Researcher: The starting design is a nanobody against a rhodanese-like domain-containing protein from Marivirga.

The target sequence is: MPNYKNLTIQEFDQGIKENPEAIILDVRTPSEFASGHLEHAVNAPNISEAISSLDPEKEYFVHCRVGGRSAVTAQYLSMKGFKNINNLNDSIDNTSLKLHKSSVKVA

The nanobody sequence is: QVQLQESGGGLVQPGGSLRLSCAASGRTSSSYAMGWFRQAPGKGREFVASIDGIFGTTDYTDSVKGRFTISRDNAKNTMYLQMNNLKPEDTATYYCARSKGYGYTSDESEYDHWGQGTQVTVSS

Here is the predicted structure of the unmutated complex.
Amino acid sequence: MPNYKNLTIQEFDQGIKENPEAIILDVRTPSEFASGHLEHAVNAPNISEAISSLDPEKEYFVHCRVGGRSAVTAQYLSMKGFKNINNLNDSIDNTSLKLHKSSVKVA
Amino acid sequence: QVQLQESGGGLVQPGGSLRLSCAASGRTSSSYAMGWFRQAPGKGREFVASIDGIFGTTDYTDSVKGRFTISRDNAKNTMYLQMNNLKPEDTATYYCARSKGYGYTSDESEYDHWGQGTQVTVSS
């Protein structure tokens, strides 16, 4: 049985606020990430390549755009022994958290 | 508490190279993103480069891409900026900084620990 939680956007945003040591994994493409992402999120579009750099004892908040890709990632991490995985089962567009501003902006 | 100390600045001719180091001491953690900023006389401080704490993914301001390389050695708690093909416009005080979070960022307000700065002067 996969051992990950599916969260609403309210639970997701609140959980991140409550644990500043948690890792926010954005599993969208690099293009999607570059066009706008949660402040402090790290991009992991290919979890099988990324997993060796991840500490399985940390708390994770995993999202994509609407919850599909991130649920697959959460299941994969759970099967690899990661203990504290929270999947966003909602659109990230509904977040109340701060978004990262692009470093280069041409009007 | 964490303390950051830059070193490796100096005077160099155009086309030359320097390697800046940023040593972290105190309550260090390899998971936080790190960055380099610079400030020329009479100008605001500007973003140069950042490296995320998880994957080591990097971001650079356009004017240094292809010439500067940010890296880190977690065993030594040290971040580096290798600066090649230096130009007079690279003259500035260079600051290292540690982010509040794990992903790289060019936003100065997301950095909460700063070094004292090291001077880089590129002049013939």

How does it sit?

Modeller: Every structure and binding outcome here is computed, not measured. Numbering runs sequentially along each chain, without an antibody scheme. In the binder's CDR2, I54 rests on target V42, and F55 covers a mostly nonpolar patch of V42, A44, A50, S53 and L54. Y32 of CDR1 and Y102 of CDR3 hydrogen-bond to target E21. Also in CDR3, E110 hydrogen-bonds to target H40 and forms a salt bridge with K98, though both it and binder D107 lie near the like charge of target E39. Each mutant is compared with the parent sequence, meaning the best design so far.

Researcher: What happens with F55Y in CDR2 and K100S in CDR3?

Modeller: Predicted binding is much weaker, and the mutant cannot be placed reliably. Tyrosine may push a hydroxyl into the nonpolar patch, but binder K100, which grazes target H40, changes too, so neither swap can be singled out.

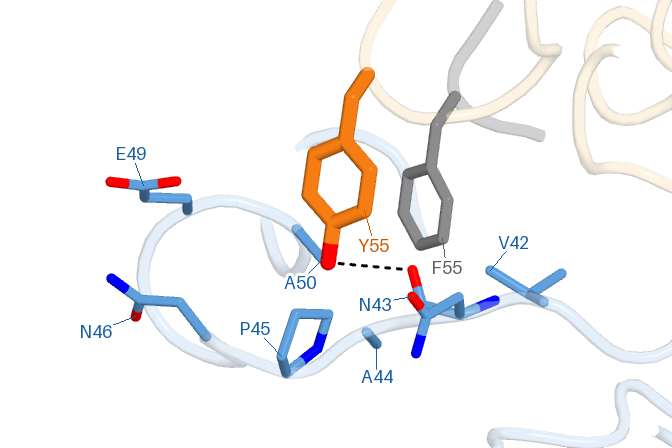
F55Y near target V42, A44 and A50, with the old side chain gray, the new one orange and target residues blue. Dashes in these pictures mark polar contacts in a single prediction; the description keeps to bonds found in a majority of the models.

Researcher: And Y32E with K100Y?

Modeller: The pair is predicted to be highly deleterious, with no dependable bound structure. Replacing a hydrogen-bond partner of target E21 with another acid could cause repulsion, although the new ring at binder position 100 may also matter.

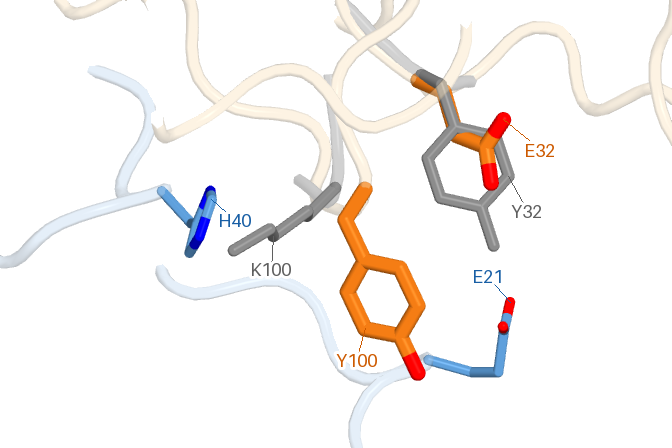
K100Y and Y32E laid onto the parent's pose, with target E21 and H40.

Researcher: What about Y32W with S106L in CDR3?

Modeller: Predicted binding is stronger, and this becomes the parent sequence. W32 lies against target E21 in place of the tyrosine's hydrogen bond. Where S106 only brushes target H100, leucine reaches K101, S102 and S103. Binder Y104 also gains contact with H100, and D107 a salt bridge to K101, while Y102 loses a hydrogen bond to E21. Broader packing may explain the gain, but neither swap is isolated.

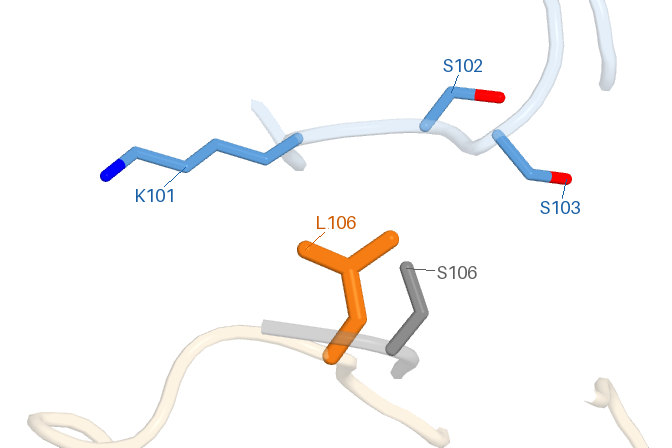
S106L beside target K101, S102 and S103.

Researcher: How do W32F, I54T and F55P fare together?

Modeller: They are predicted to diminish binding sharply, leaving no trustworthy pose. All three alter side chains that rest on the target, at E21 or around V42. Threonine is more polar than isoleucine, and proline removes an aromatic ring while constraining the backbone, so lost nonpolar contact is a plausible cause.

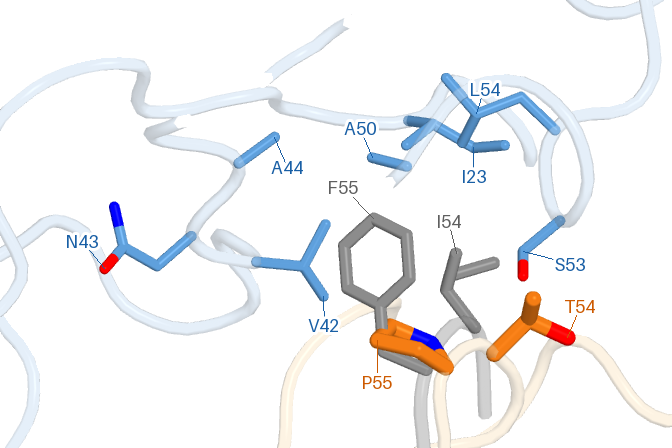
F55P and I54T laid onto the parent's pose, near target I23, V42, A44 and L54.

Researcher: What does Y102H do alone in CDR3?

Modeller: It is predicted to be beneficial and is carried forward. Histidine keeps the hydrogen bond to target E21's backbone and the contact with I23. It gives up the tyrosine's packing against E21 and A22 and its hydrogen bond to K58. The smaller ring may fit more comfortably, but the contacts do not explain the gain.

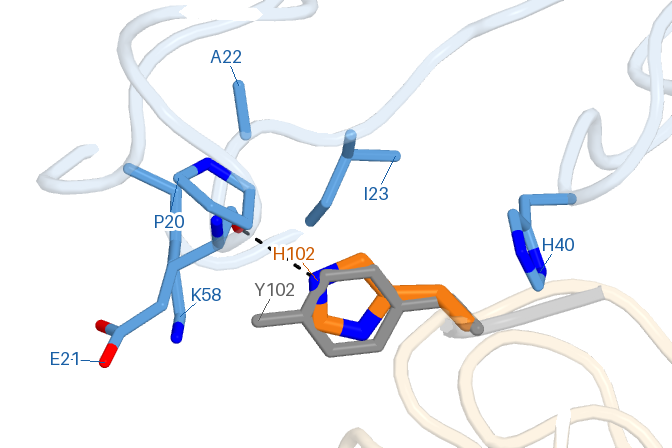
Y102H with target E21, A22, I23 and K58.

Researcher: And F55I by itself?

Modeller: Predicted binding is far weaker. Isoleucine still meets target V42, A44 and A50 but no longer reaches S53 and L54. Contacts shift elsewhere too: binder Y104 moves from target H100 to F33 and S102, and binder D107 loses a salt bridge to K98. Being hydrophobic seems insufficient here without the reach of the flat ring.

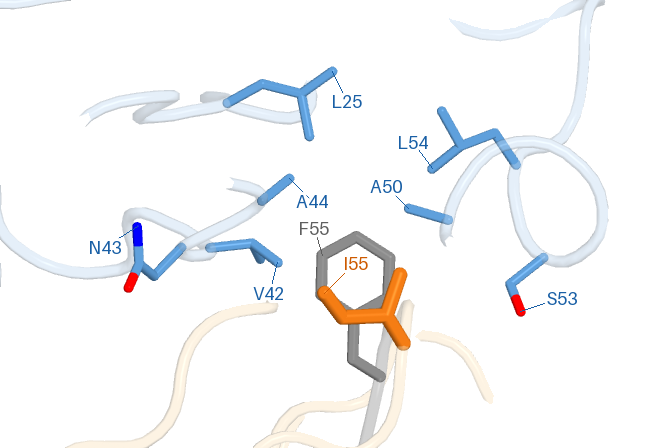
F55I among target V42, A44, A50, S53 and L54.

Researcher: Suppose CDR3 takes T105Y, L106N and S109M.

Modeller: That is predicted to be very damaging, and its placement is uncertain. In the parent sequence, T105 hydrogen-bonds to target E39, L106 leans on S102 and S103, and S109 skims K98. A bulky tyrosine could break that bond, though any of the swaps might contribute.

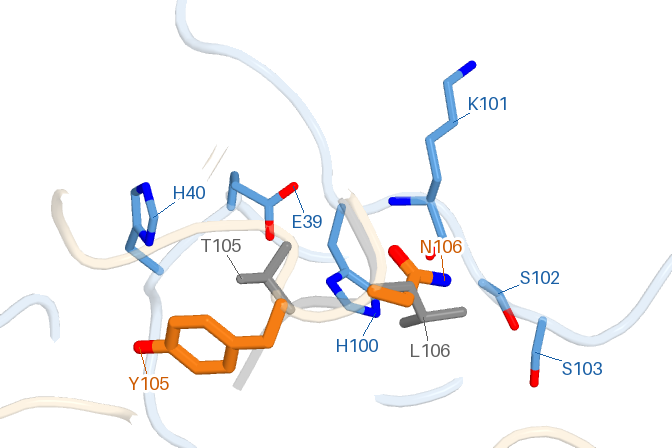
L106N and T105Y laid onto the parent's pose, with target E39, S102 and S103.

Researcher: What about T58A in CDR2, with L106S and S109E?

Modeller: The combination is predicted to be neutral, so the parent sequence stays. Position 58 makes no lasting contact either way, and E109 loses the serine's faint touch on target K98. S106 trades leucine's packing for a brush with target H100, which binder Y104 no longer rests on. The leucine's contacts therefore look dispensable.

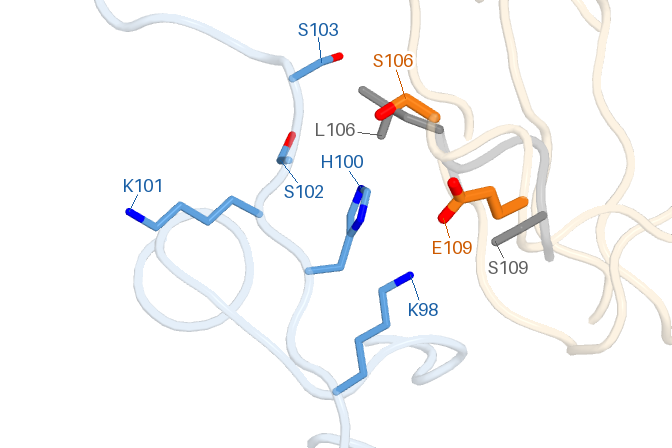
L106S and S109E near target K98, H100, S102 and S103.

Researcher: And L106S with T57D and D59E in CDR2?

Modeller: This mutant is predicted to boost binding, and all three swaps are kept. D57 just reaches target N43, where threonine has no steady partner. E59 hydrogen-bonds to target H100, whereas the shorter aspartate only grazes S103. S106 lightly meets H100 and S103, and binder Y104 again leaves H100. Glutamate's extra reach may help, but its share cannot be separated out.

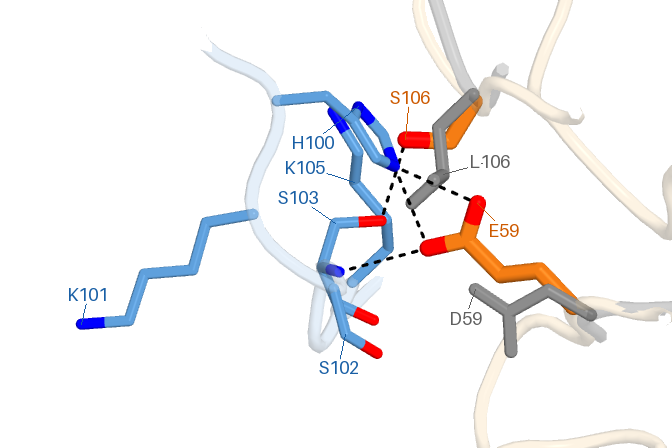
L106S and D59E with target H100, K101, S102 and S103.

Researcher: How does E59Q fare with G101S and E110S in CDR3?

Modeller: Predicted binding is much weaker, with no reliable arrangement to inspect. The swaps remove the acids that engage target H100, H40 and K98, and add a side chain to a glycine beside H40. Serine cannot replace E110's salt bridge, which may be part of the cost.

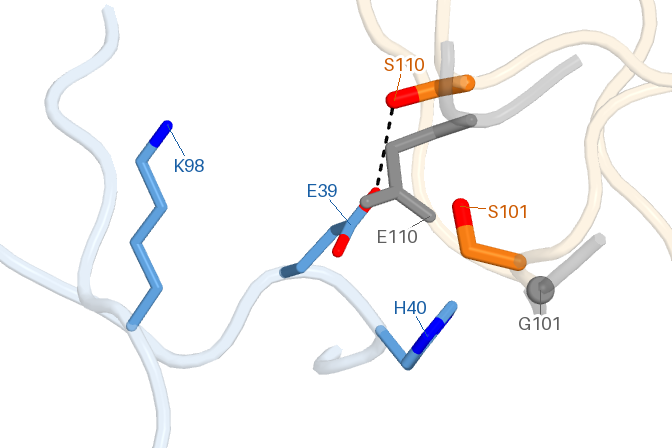
E110S and G101S beside target E39, H40 and K98.

Researcher: What does T58A do on its own?

Modeller: It is predicted to be tolerated, with no clear gain, and is not kept. Neither threonine nor alanine holds a contact with the target, which fits that indifference.

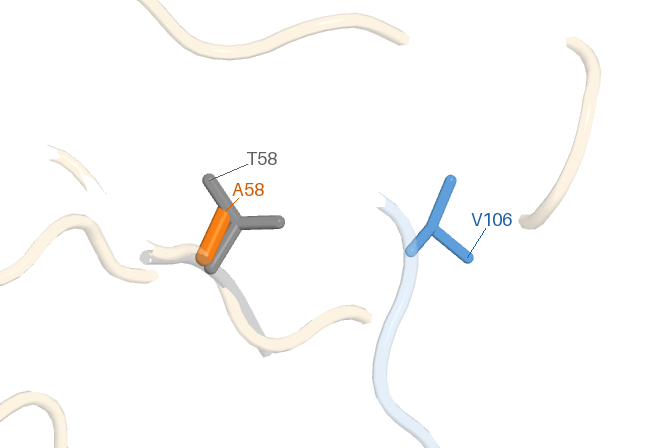
T58A with target V106.

Researcher: What about G101M, S106I and S109N?

Modeller: Together they are predicted to be strongly deleterious, and no convincing pose emerges. The original residues only skim the target, at H40, H100, S103 and K98, so lost contacts explain little. The larger side chains might disturb the shape of CDR3.

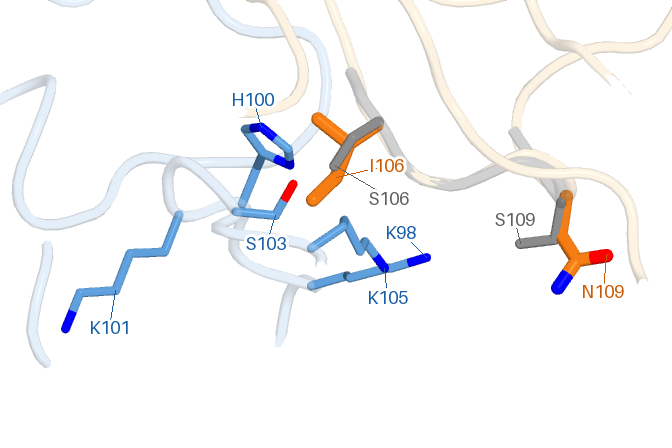
S106I and S109N laid onto the parent's pose, near target K98, H100 and S103.

Researcher: And G101K alone?

Modeller: It is predicted to diminish binding greatly. Lysine presses on target H40, which glycine hardly meets, and binder G103 and T105 gain contacts there too. However, binder W32 loses its packing on target E21, and F55 its contact with N43. I infer that glycine's small size or backbone freedom helps the loops sit down together, and extra local contact does not compensate.

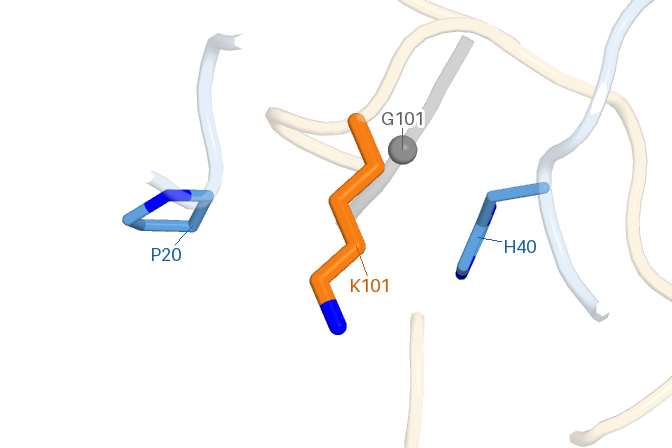
G101K with target P20 and H40.

Researcher: What comes of F55L, D57S and E110D?

Modeller: Predicted binding is far weaker. Leucine keeps target V42, A44 and A50 but misses N43, S53 and L54, and S57 has no steady partner. D110 loses the glutamate's bonds to target H40 and K98 while staying near the negative E39. Binder E59 and T105 lose their hydrogen bonds as well. Shorter reach at both 55 and 110 is a likely explanation, though their effects are mixed together.

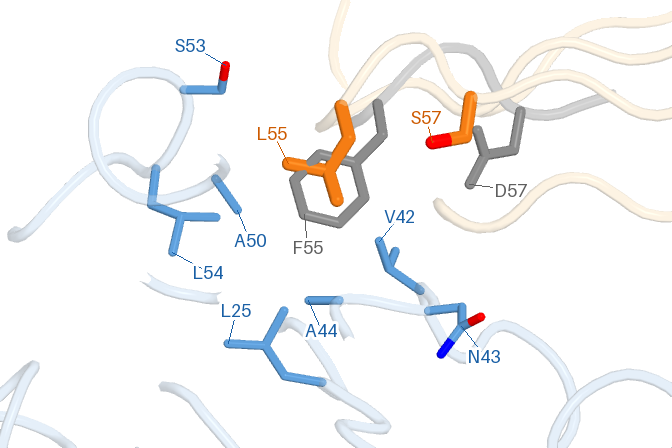
F55L and D57S among target V42, N43, A44, S53 and L54.

Researcher: How about S31N in CDR1 with T58A?

Modeller: Predicted binding is essentially unchanged, and the parent sequence stays. Either side chain at position 31 only brushes target K58, and binder position 58 remains without a stable contact. Both appear peripheral.

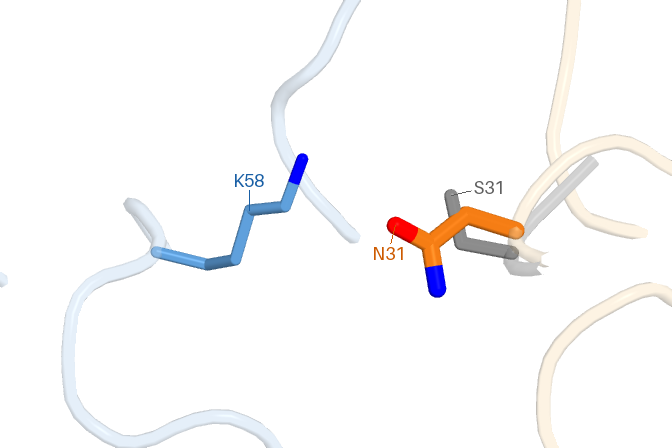
S31N beside target K58.

Researcher: And E110Y?

Modeller: That swap is predicted to be severely damaging. Tyrosine still lies against target E39 and H40, and it removes the like-charge pairing with E39, but the hydrogen bond to H40 and the salt bridge to K98 disappear. Those polar interactions seem to be worth more than the repulsion costs.

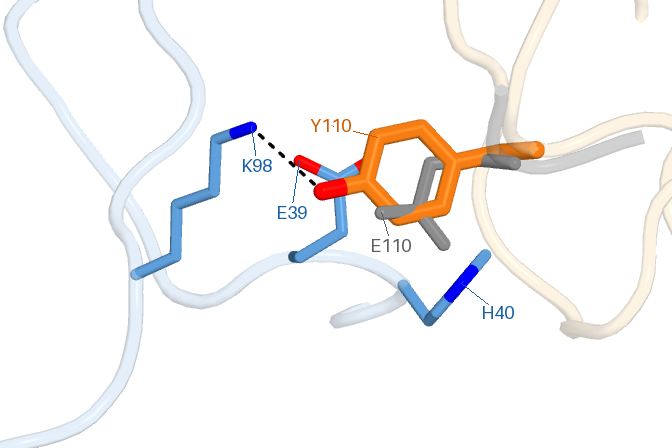
E110Y with target E39, H40 and K98.

Researcher: Which design comes out best overall?

Modeller: The one carrying Y32W, T57D, D59E and Y102H, with position 106 back to serine. Its predicted binding is much stronger than the starting design's, and its interface is modelled with confidence.

Its sequence is: QVQLQESGGGLVQPGGSLRLSCAASGRTSSSWAMGWFRQAPGKGREFVASIDGIFGDTEYTDSVKGRFTISRDNAKNTMYLQMNNLKPEDTATYYCARSKGHGYTSDESEYDHWGQGTQVTVSS

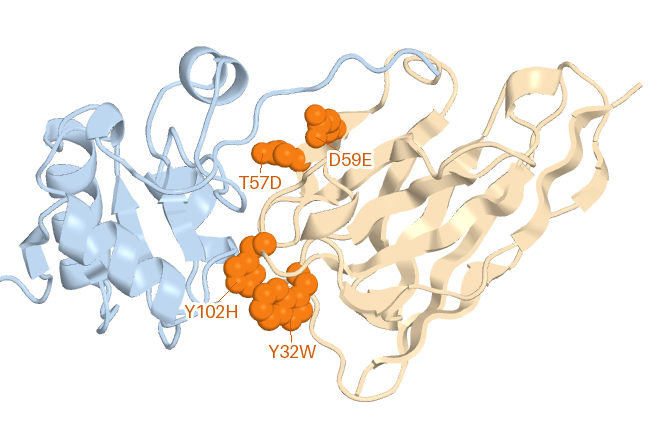
The whole final complex, with the target pale blue, the binder pale orange and side chains that differ from the start as orange spheres.

Researcher: So what does this target want from a binder?

Modeller: The predictions favor phenylalanine at binder position 55, spanning the target patch from V42 to S53 and L54, with I54 and D52 alongside on V42. They favor glutamate at 110, long enough to engage target H40 and K98, glycine at 101, and histidine over tyrosine at 102, against target I23 and the backbone of E21 and A22. Single swaps support the choices at 55, 101, 102 and 110.

Tryptophan at 32 against target E21, aspartate at 57 and glutamate at 59 reaching target H100 are favored only as parts of combinations. Binder G103 and T105 add hydrogen bonds to target H40 and E39, and D107 a salt bridge to K98. Positions 31 and 58 tolerate the modest swaps tried, and 106 does not appear to need leucine.

The predictions argue against trading the ring at 55 for an aliphatic side chain, adding bulk at 101, or giving up the polar bonds at 110, even when a swap brings new contacts or removes a nearby like charge.